Target, Cys-tRNA(Pro)/Cys-tRNA(Cys) deacylase from Mycobacteriales: MSARTRAIAAAKSVEHAVLEYTASQDHFGEHSVAELGADPRGTLKTLVVSNTAQPREMALCCVPVAGHLSLKAAAKTLGWKKAQLAEPKKAEHATGYIVGGISPLGTLQKLPVLIDASVTPFPTIIVSAGQRGLSLELSPKDLAALAGAKFAEISTD

Starting minibinder: MLSPRERLQRFIRYMEKYKEENDGKLTPEMEKVYKEAKQLLKSDEEAIEEFLKENPDLYFQLYYYFN

The two are predicted to dock like this:
Amino acid sequence: MSARTRAIAAAKSVEHAVLEYTASQDHFGEHSVAELGADPRGTLKTLVVSNTAQPREMALCCVPVAGHLSLKAAAKTLGWKKAQLAEPKKAEHATGYIVGGISPLGTLQKLPVLIDASVTPFPTIIVSAGQRGLSLELSPKDLAALAGAKFAEISTD
Amino acid sequence: MLSPRERLQRFIRYMEKYKEENDGKLTPEMEKVYKEAKQLLKSDEEAIEEFLKENPDLYFQLYYYFN
Repeated sequence: MSARTRAIAAAKSVEHAVLEYTASQDHFGEHSVAELGADPRGTLKTLVVSNTAQPREMALCCVPVAGHLSLKAAAKTLGWKKAQLAEPKKAEHATGYIVGGISPLGTLQKLPVLIDASVTPFPTIIVSAGQRGLSLELSPKDLAALAGAKFAEISTD
Repeated sequence: MLSPRERLQRFIRYMEKYKEENDGKLTPEMEKVYKEAKQLLKSDEEAIEEFLKENPDLYFQLYYYFN
């Protein structure tokens, strides 16, 4: 039986759980991740950023849903002068996912991945599994290893 | 449930907030979408709804970024 998503397939080598929740059809209900009973400080949103000077250069930034991505901090960590949100169509093409379901795992193109350092004390964290309504729970160490990610201080309150 | 006009206003507000945080600049895609969104504020709700259907990913990206 094949995995439901490339992200789930990537997680098969480590201890993980696949979590399902009801996704809103109108794009306004994404905050319902708390309905999983999860700590919003340990539940990550994945945003795609691009280098403003070269917008084809992109990276994935995973930050707690309780927080806010600092584009300035992400740019500094990546060695870019300035970062912006990546154009949704380009982000979807590079990752092979749709906005609202982008996972740092199993992307079509290999992109740099940053994970906010605040999550490192959690025994497990939650990320998108590549579809709205589908998440993966795994250790932050395992997520970083699988994604080739770097931990950095990229979130603000 | 927000009406199409209220969703359009929220979409515009997100782009304005992004601009405020980013040295007065929107991304090139946001610039195009913002201009069109502002022109549609006084349009009938069917036109607004068609516009929103064409731009769901940018709206969600901004929602996700701010929330």

All structures and effects described here are computational predictions, without experimental confirmation.

## Trial 1: position 61

The change p.Gln61Phe is expected to weaken binding greatly. Gln61, in binder helix 3, rests against target Leu85 and Pro88 and hydrogen-bonds to the backbone of target Ala86. With phenylalanine, the binder cannot be placed reliably. The ring cannot form that hydrogen bond and may be too bulky for the site.

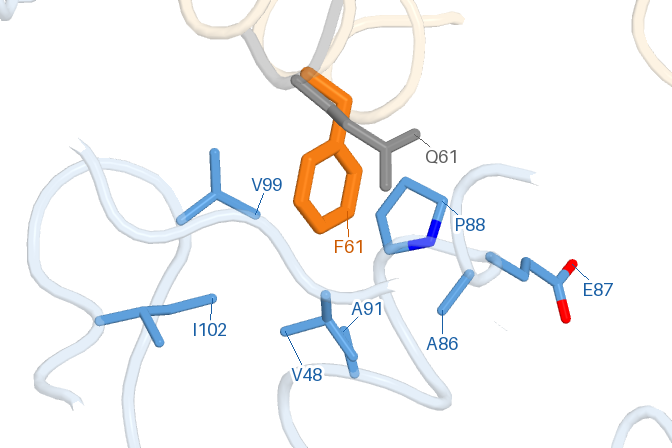
Binder change p.Gln61Phe, with the old side chain in gray, the new one in orange, and target residues including Ala86 and Pro88 in blue. Throughout, dashed lines are the polar contacts of just the one model drawn; only those that persist from model to model count as bonds in the text.

## Trial 2: position 18

One would expect the p.Tyr18Ile variant to bind far more weakly than the parent sequence. Tyr18, in binder helix 1, contacts target Leu71 and Leu85 and hydrogen-bonds to the latter's backbone. The variant yields no dependable complex, plausibly because isoleucine, although hydrophobic, lacks both the reach and the hydroxyl of tyrosine.

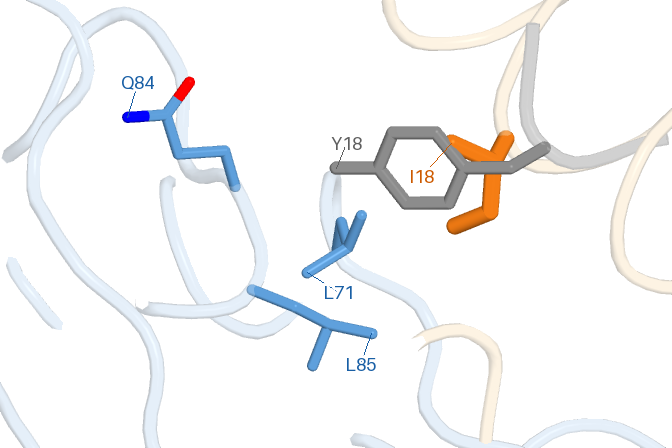
Binder change p.Tyr18Ile beside target Leu71, Gln84 and Leu85.

## Trial 3: position 59

Relative to the parent sequence, p.Tyr59Trp is predicted to give a comparable binder. Either ring at this helix 3 position lies against target Phe28, so the larger indole apparently adds little. Tyr59 is retained.

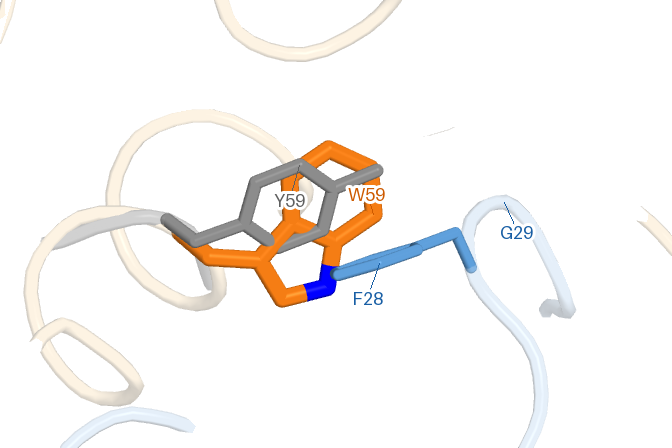
Binder change p.Tyr59Trp with target Phe28 and Gly29.

## Trial 4: position 56

The change p.Pro56Asp is expected to improve binding, and it enters the parent sequence. Neither residue at this helix 3 position touches the target consistently. However, binder Asp57 gains a salt bridge with target Lys89, and binder Tyr64 gains a hydrogen bond to the backbone of target Gly100. The benefit may therefore be indirect, arising from a small adjustment of the helix once proline is removed.

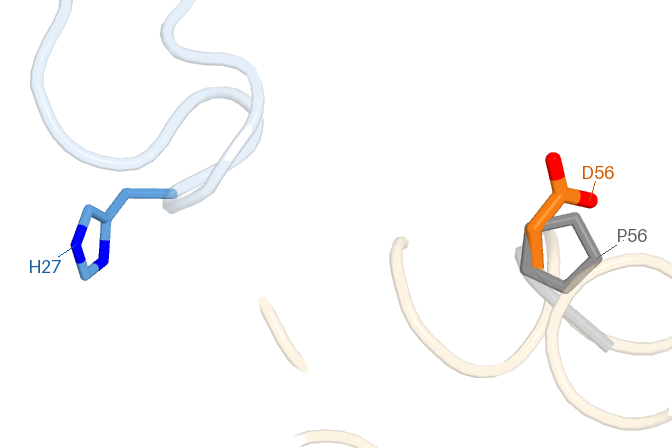
Binder change p.Pro56Asp, shown with target His27.

## Trial 5: position 30

One would expect the p.Met30Ile variant to bind about as tightly as the parent sequence. Met30, in binder helix 2, reaches target Leu85, whereas the shorter, branched isoleucine has no persistent partner. Binder Gln61 also loses contact with target Pro88. Neither contact seems essential, and the change is not adopted.

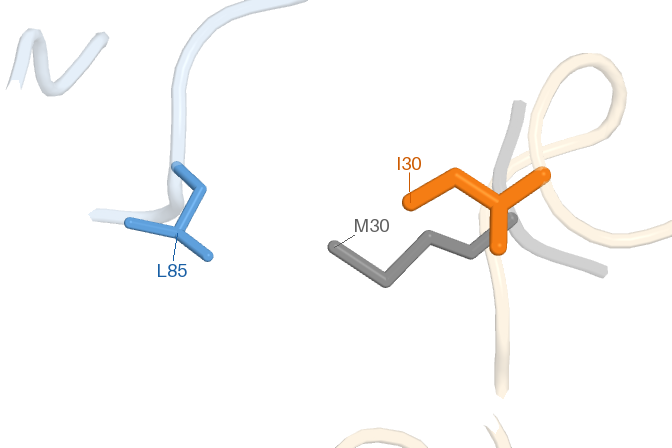
Binder change p.Met30Ile with target Leu85.

## Trial 6: positions 25, 60 and 61

Against the parent sequence, p.Lys25Arg + p.Phe60Lys + p.Gln61Arg is predicted to give the weaker binder. Binder loop residue 25, previously without a regular contact, now brings a positive charge close to target Lys82. In helix 3, residue 60 leaves target Phe28 and Arg132 for Gln25 and Asp26, while residue 61 gains target Val99 but gives up Leu85 and the hydrogen bond to Ala86.

The binder also shifts on the target. Charge repulsion and the lost hydrogen bond are plausible causes, but the three effects cannot be separated, and none of the changes is kept.

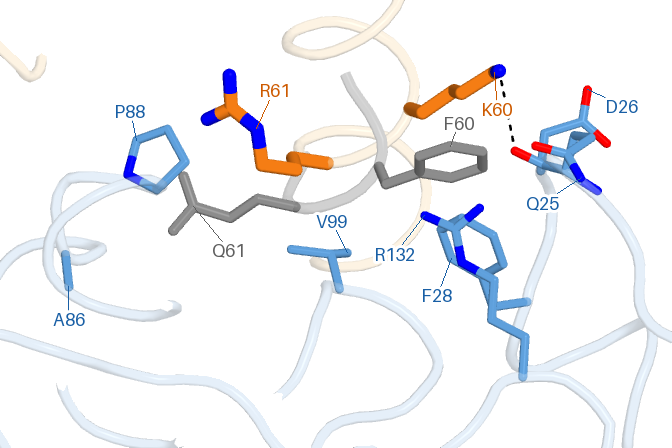
Binder changes p.Phe60Lys + p.Gln61Arg among target Gln25, Asp26, Phe28, Ala86, Pro88, Val99 and Arg132.

## Trial 7: positions 27, 57 and 58

The combination p.Thr27Leu + p.Asp57Trp + p.Leu58His is expected to weaken binding and is set aside. Binder loop residue 27 keeps target Gln84 and adds Glu87, and residue 58 in helix 3 stays against target Pro88. Binder Trp57 spreads onto target Ala91 and Ile102 and hydrogen-bonds to Glu92, but forfeits the salt bridge to Lys89.

Elsewhere, binder Met30, Gln61 and Tyr64 lose interactions with target Leu85, Pro88 and Gly100, respectively. These losses may outweigh the broader packing, although no single change can be blamed.

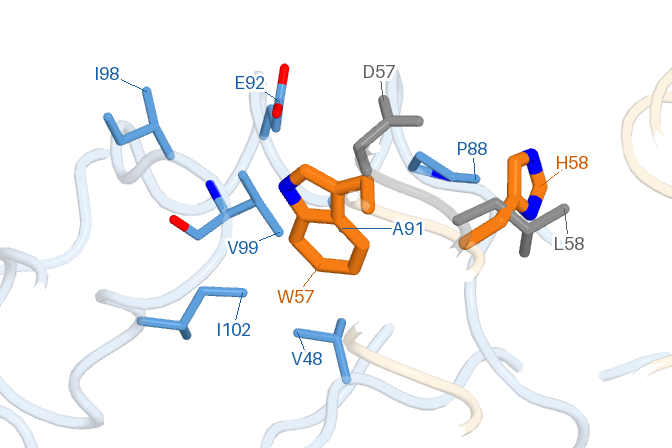
Binder changes p.Asp57Trp + p.Leu58His with target residues including Pro88, Ala91, Glu92 and Ile102.

## Trial 8: position 29

One would expect the p.Glu29Tyr variant to bind more tightly than the parent sequence. Glu29, in binder helix 2, sits against the likewise negative target Glu87. Tyrosine keeps that contact and also reaches target Pro88, which binder Gln61 ceases to touch. The gain probably comes from relieving repulsion and laying an aromatic ring against proline. Tyr29 is carried forward.

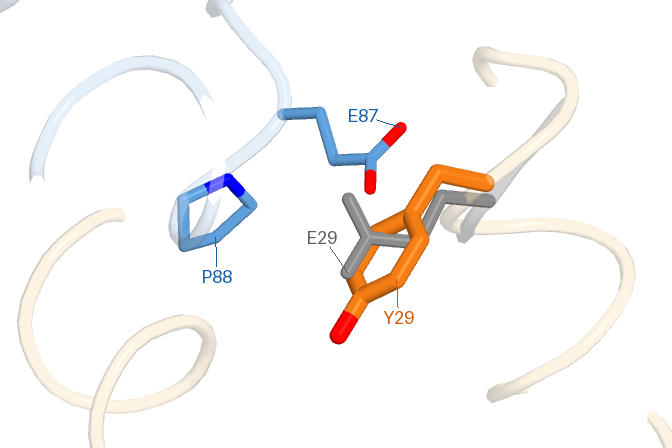
Binder change p.Glu29Tyr next to target Glu87 and Pro88.

## Trial 9: positions 10, 57 and 62

Versus the parent sequence, p.Arg10Asn + p.Asp57Glu + p.Leu62Lys is predicted to give a much weaker binder. Before the changes, binder Arg10 in helix 1 has no stable partner. In helix 3, Asp57 engages target Pro88, Lys89 and Val99, and Leu62 grazes target Leu85. The variant has no reliable binding mode, so its contacts cannot identify the cause. A lysine charge near hydrophobic target Leu85 is one possibility.

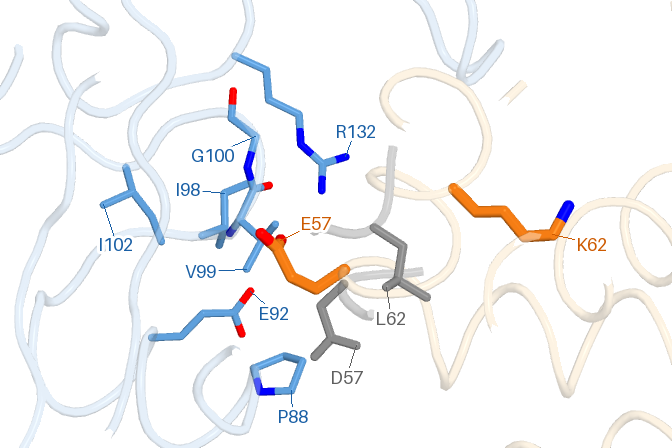
Binder changes p.Asp57Glu + p.Leu62Lys, superimposed on the pose of the parent sequence, with target residues including Pro88, Glu92 and Val99.

## Trial 10: position 62

The change p.Leu62Trp is expected to weaken binding. Tryptophan turns a marginal helix 3 contact with target Leu85 into a fuller one, and binder Tyr64 gains target Leu47. However, binder Met30 loses target Leu85, and binder Tyr63 no longer packs against target Glu30. The indole may disturb the surrounding fit, and Leu62 stays.

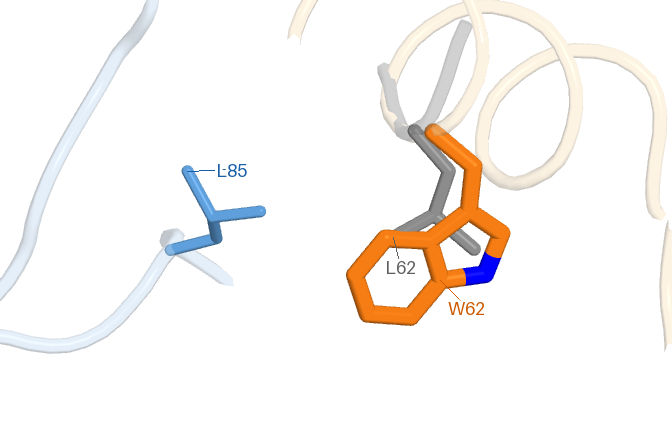
Binder change p.Leu62Trp beside target Leu85.

## Trial 11: position 10

One would expect the p.Arg10Tyr variant to bind much as the parent sequence does. Tyrosine gives this helix 1 position a contact with target Phe28. Binder Tyr65 and Phe66 settle against target His68, whose hydrogen bond passes from the backbone of binder residue 66 to that of 65, while binder Tyr63 loses packing with target Glu30. Gains and losses may cancel, and Arg10 remains.

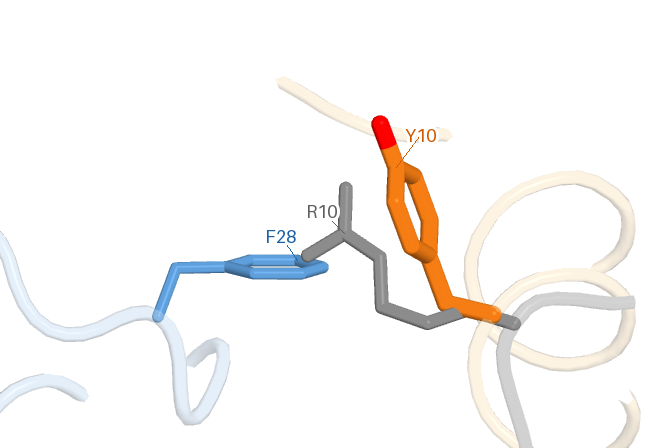
Binder change p.Arg10Tyr with target Phe28.

## Trial 12: tryptophan at position 65

Compared with the parent sequence, p.Tyr65Trp is predicted to give a far weaker binder. Tyr65, in binder helix 3, lies against a hydrophobic patch formed by target Leu47, Leu71 and Leu85. Tryptophan retains these partners and adds hydrogen bonds with target His68 and Leu69. The contacts do not explain the decline, though the larger ring may fit only with strain.

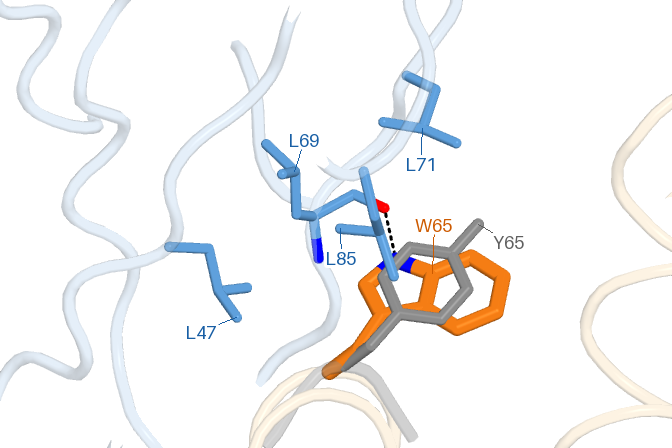
Binder change p.Tyr65Trp among target Leu47, Leu69, Leu71 and Leu85.

## Trial 13: glutamate at position 65

The change p.Tyr65Glu is expected to weaken binding sharply. Binder Glu65 keeps target Leu47 and forms hydrogen bonds with target Lys45, His68 and Leu69, but loses Leu71 and Leu85. The backbone of binder Phe66 also loses its bond to target His68. A carboxylate is probably a poor substitute for a ring among leucines.

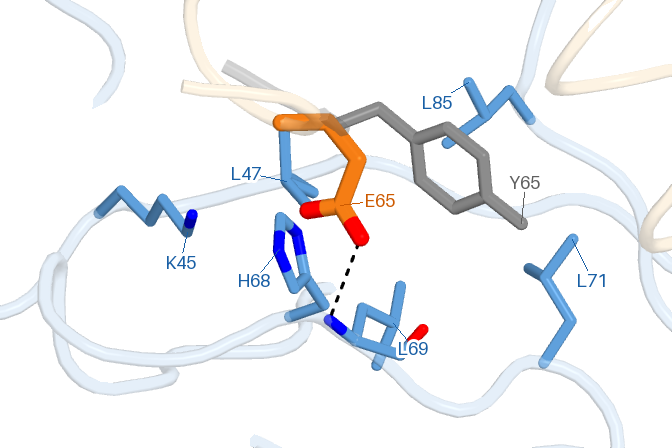
Binder change p.Tyr65Glu with target Lys45, Leu47, His68, Leu69, Leu71 and Leu85.

## Trial 14: serine at position 65

One would expect the p.Tyr65Ser variant to bind much more weakly than the parent sequence. Serine only brushes target Leu47, Leu85 and nearby residues, presumably leaving the patch unfilled. With larger, charged and smaller replacements all strongly disfavored, the site appears to suit an uncharged ring of about tyrosine's size. Binder Tyr65 is retained.

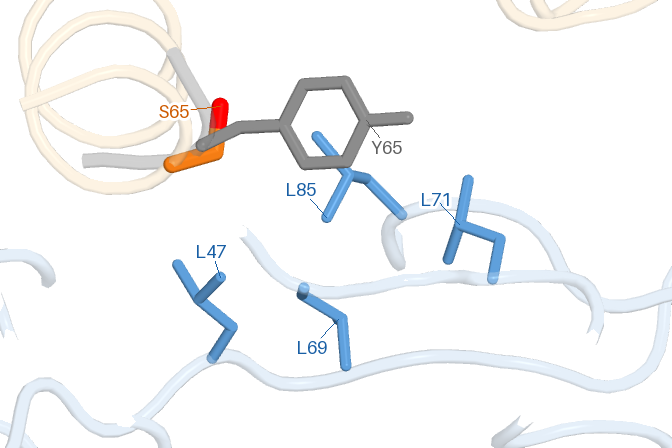
Binder change p.Tyr65Ser facing target Leu47, Leu69, Leu71 and Leu85.

## Trial 15: position 23

The p.Asp23Asn variant is predicted to be about as good a binder as the parent sequence. Neutralizing this loop residue removes its salt bridge with target Lys82, and the backbone bond from binder Phe66 to target His68 also disappears. The salt bridge seems to contribute little, as is common when water competes for the charges. Asp23 stays.

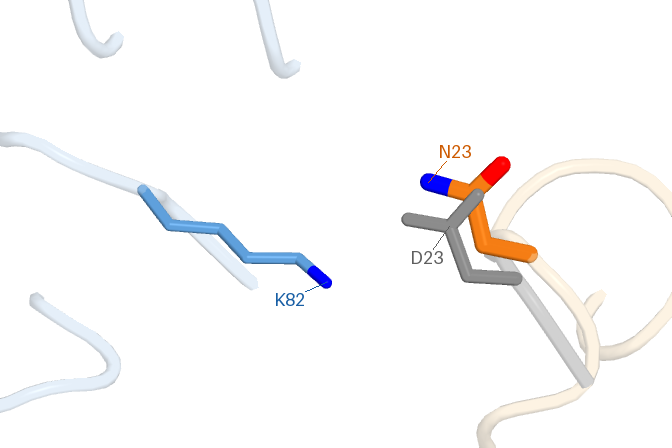
Binder change p.Asp23Asn near target Lys82.

## Trial 16: positions 60, 64 and 66

The combination p.Phe60Val + p.Tyr64Gln + p.Phe66Val is expected to improve binding, and all three helix 3 changes enter the parent sequence. Binder residue 60 exchanges target Arg132 for Phe28 and Val99, which are natural partners for valine. Residue 64 loses its interactions with target Gly100, but the backbones of binder residues 64 and 66 still bond to target Lys45 and His68, respectively.

Those bonds need no aromatic side chain, and reduced bulk may let the helix sit more comfortably. The contribution of each change is unresolved.

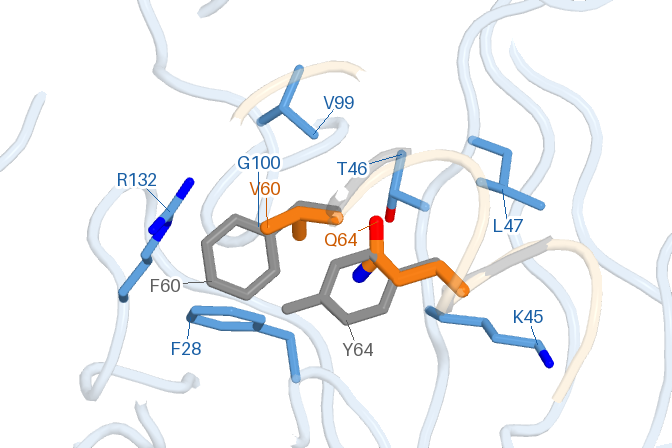
Binder changes p.Phe60Val + p.Tyr64Gln with target residues including Phe28, Lys45, Val99, Gly100 and Arg132.

## Trial 17: position 63

One would expect the p.Tyr63Ser variant to bind roughly as tightly as the parent sequence. Tyr63, in binder helix 3, contacts target His27 and Phe28 and hydrogen-bonds to Glu30. Serine bonds to target Asp26 instead, as does binder Tyr59, and binder Asn67 reaches target His27. These contacts may compensate for the missing ring. The change is not adopted.

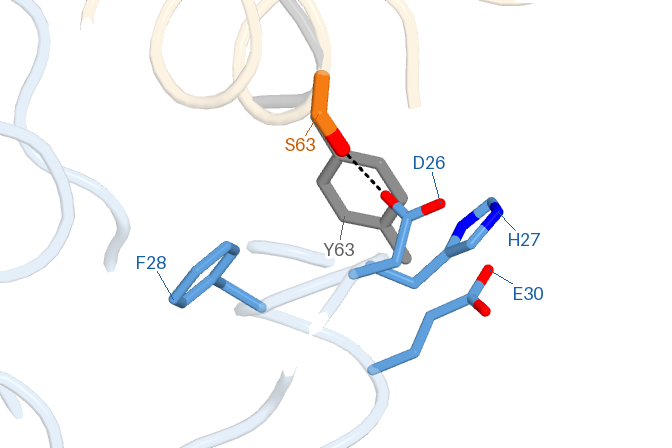
Binder change p.Tyr63Ser with target Asp26, His27, Phe28 and Glu30.

## Final design

The best design carries p.Glu29Tyr + p.Pro56Asp + p.Phe60Val + p.Tyr64Gln + p.Phe66Val. It is predicted to bind far better than the starting sequence, with a confidently modelled interface.

Final sequence: MLSPRERLQRFIRYMEKYKEENDGKLTPYMEKVYKEAKQLLKSDEEAIEEFLKENDDLYVQLYQYVN

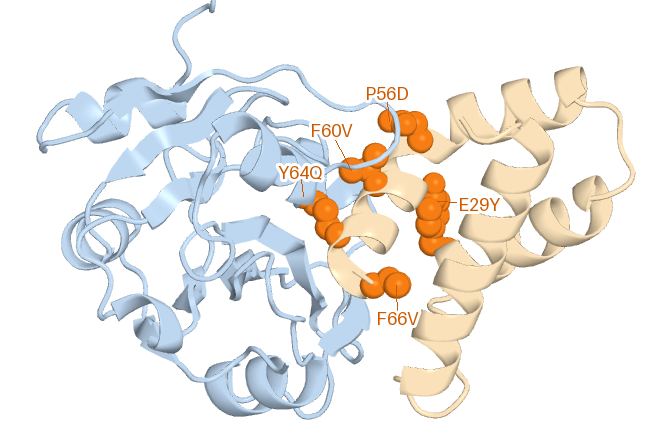
The whole final complex, with the target in pale blue, the binder in pale orange and side chains that differ from the start as orange spheres.

## What the predictions favor

The predictions favor a binder that covers target Leu47, Leu71 and Leu85 while hydrogen-bonding to the target backbone at Leu85 and Ala86. Binder Tyr18, Gln61 and Tyr65 appear to carry this interface. Position 18 calls for a ring with a hydroxyl, 61 for a slender polar side chain, and 65 for a tyrosine-sized ring.

Around this core, the favored binder has a neutral aromatic at 29, facing target Glu87 and Pro88, and aspartate at 56, which pairs with target Arg132 in the final model. Smaller residues at binder positions 60, 64 and 66 are favored as a group, with the backbone bonds to target Lys45 and His68 intact. Binder positions 10, 23, 30, 59 and 63 each tolerate the replacement tested alone.

The predictions argue against replacing the core residues, putting an acid beside target Glu87 or among the target leucines, and adding tryptophan at binder position 62 or 65, where extra contacts accompany weaker predicted binding.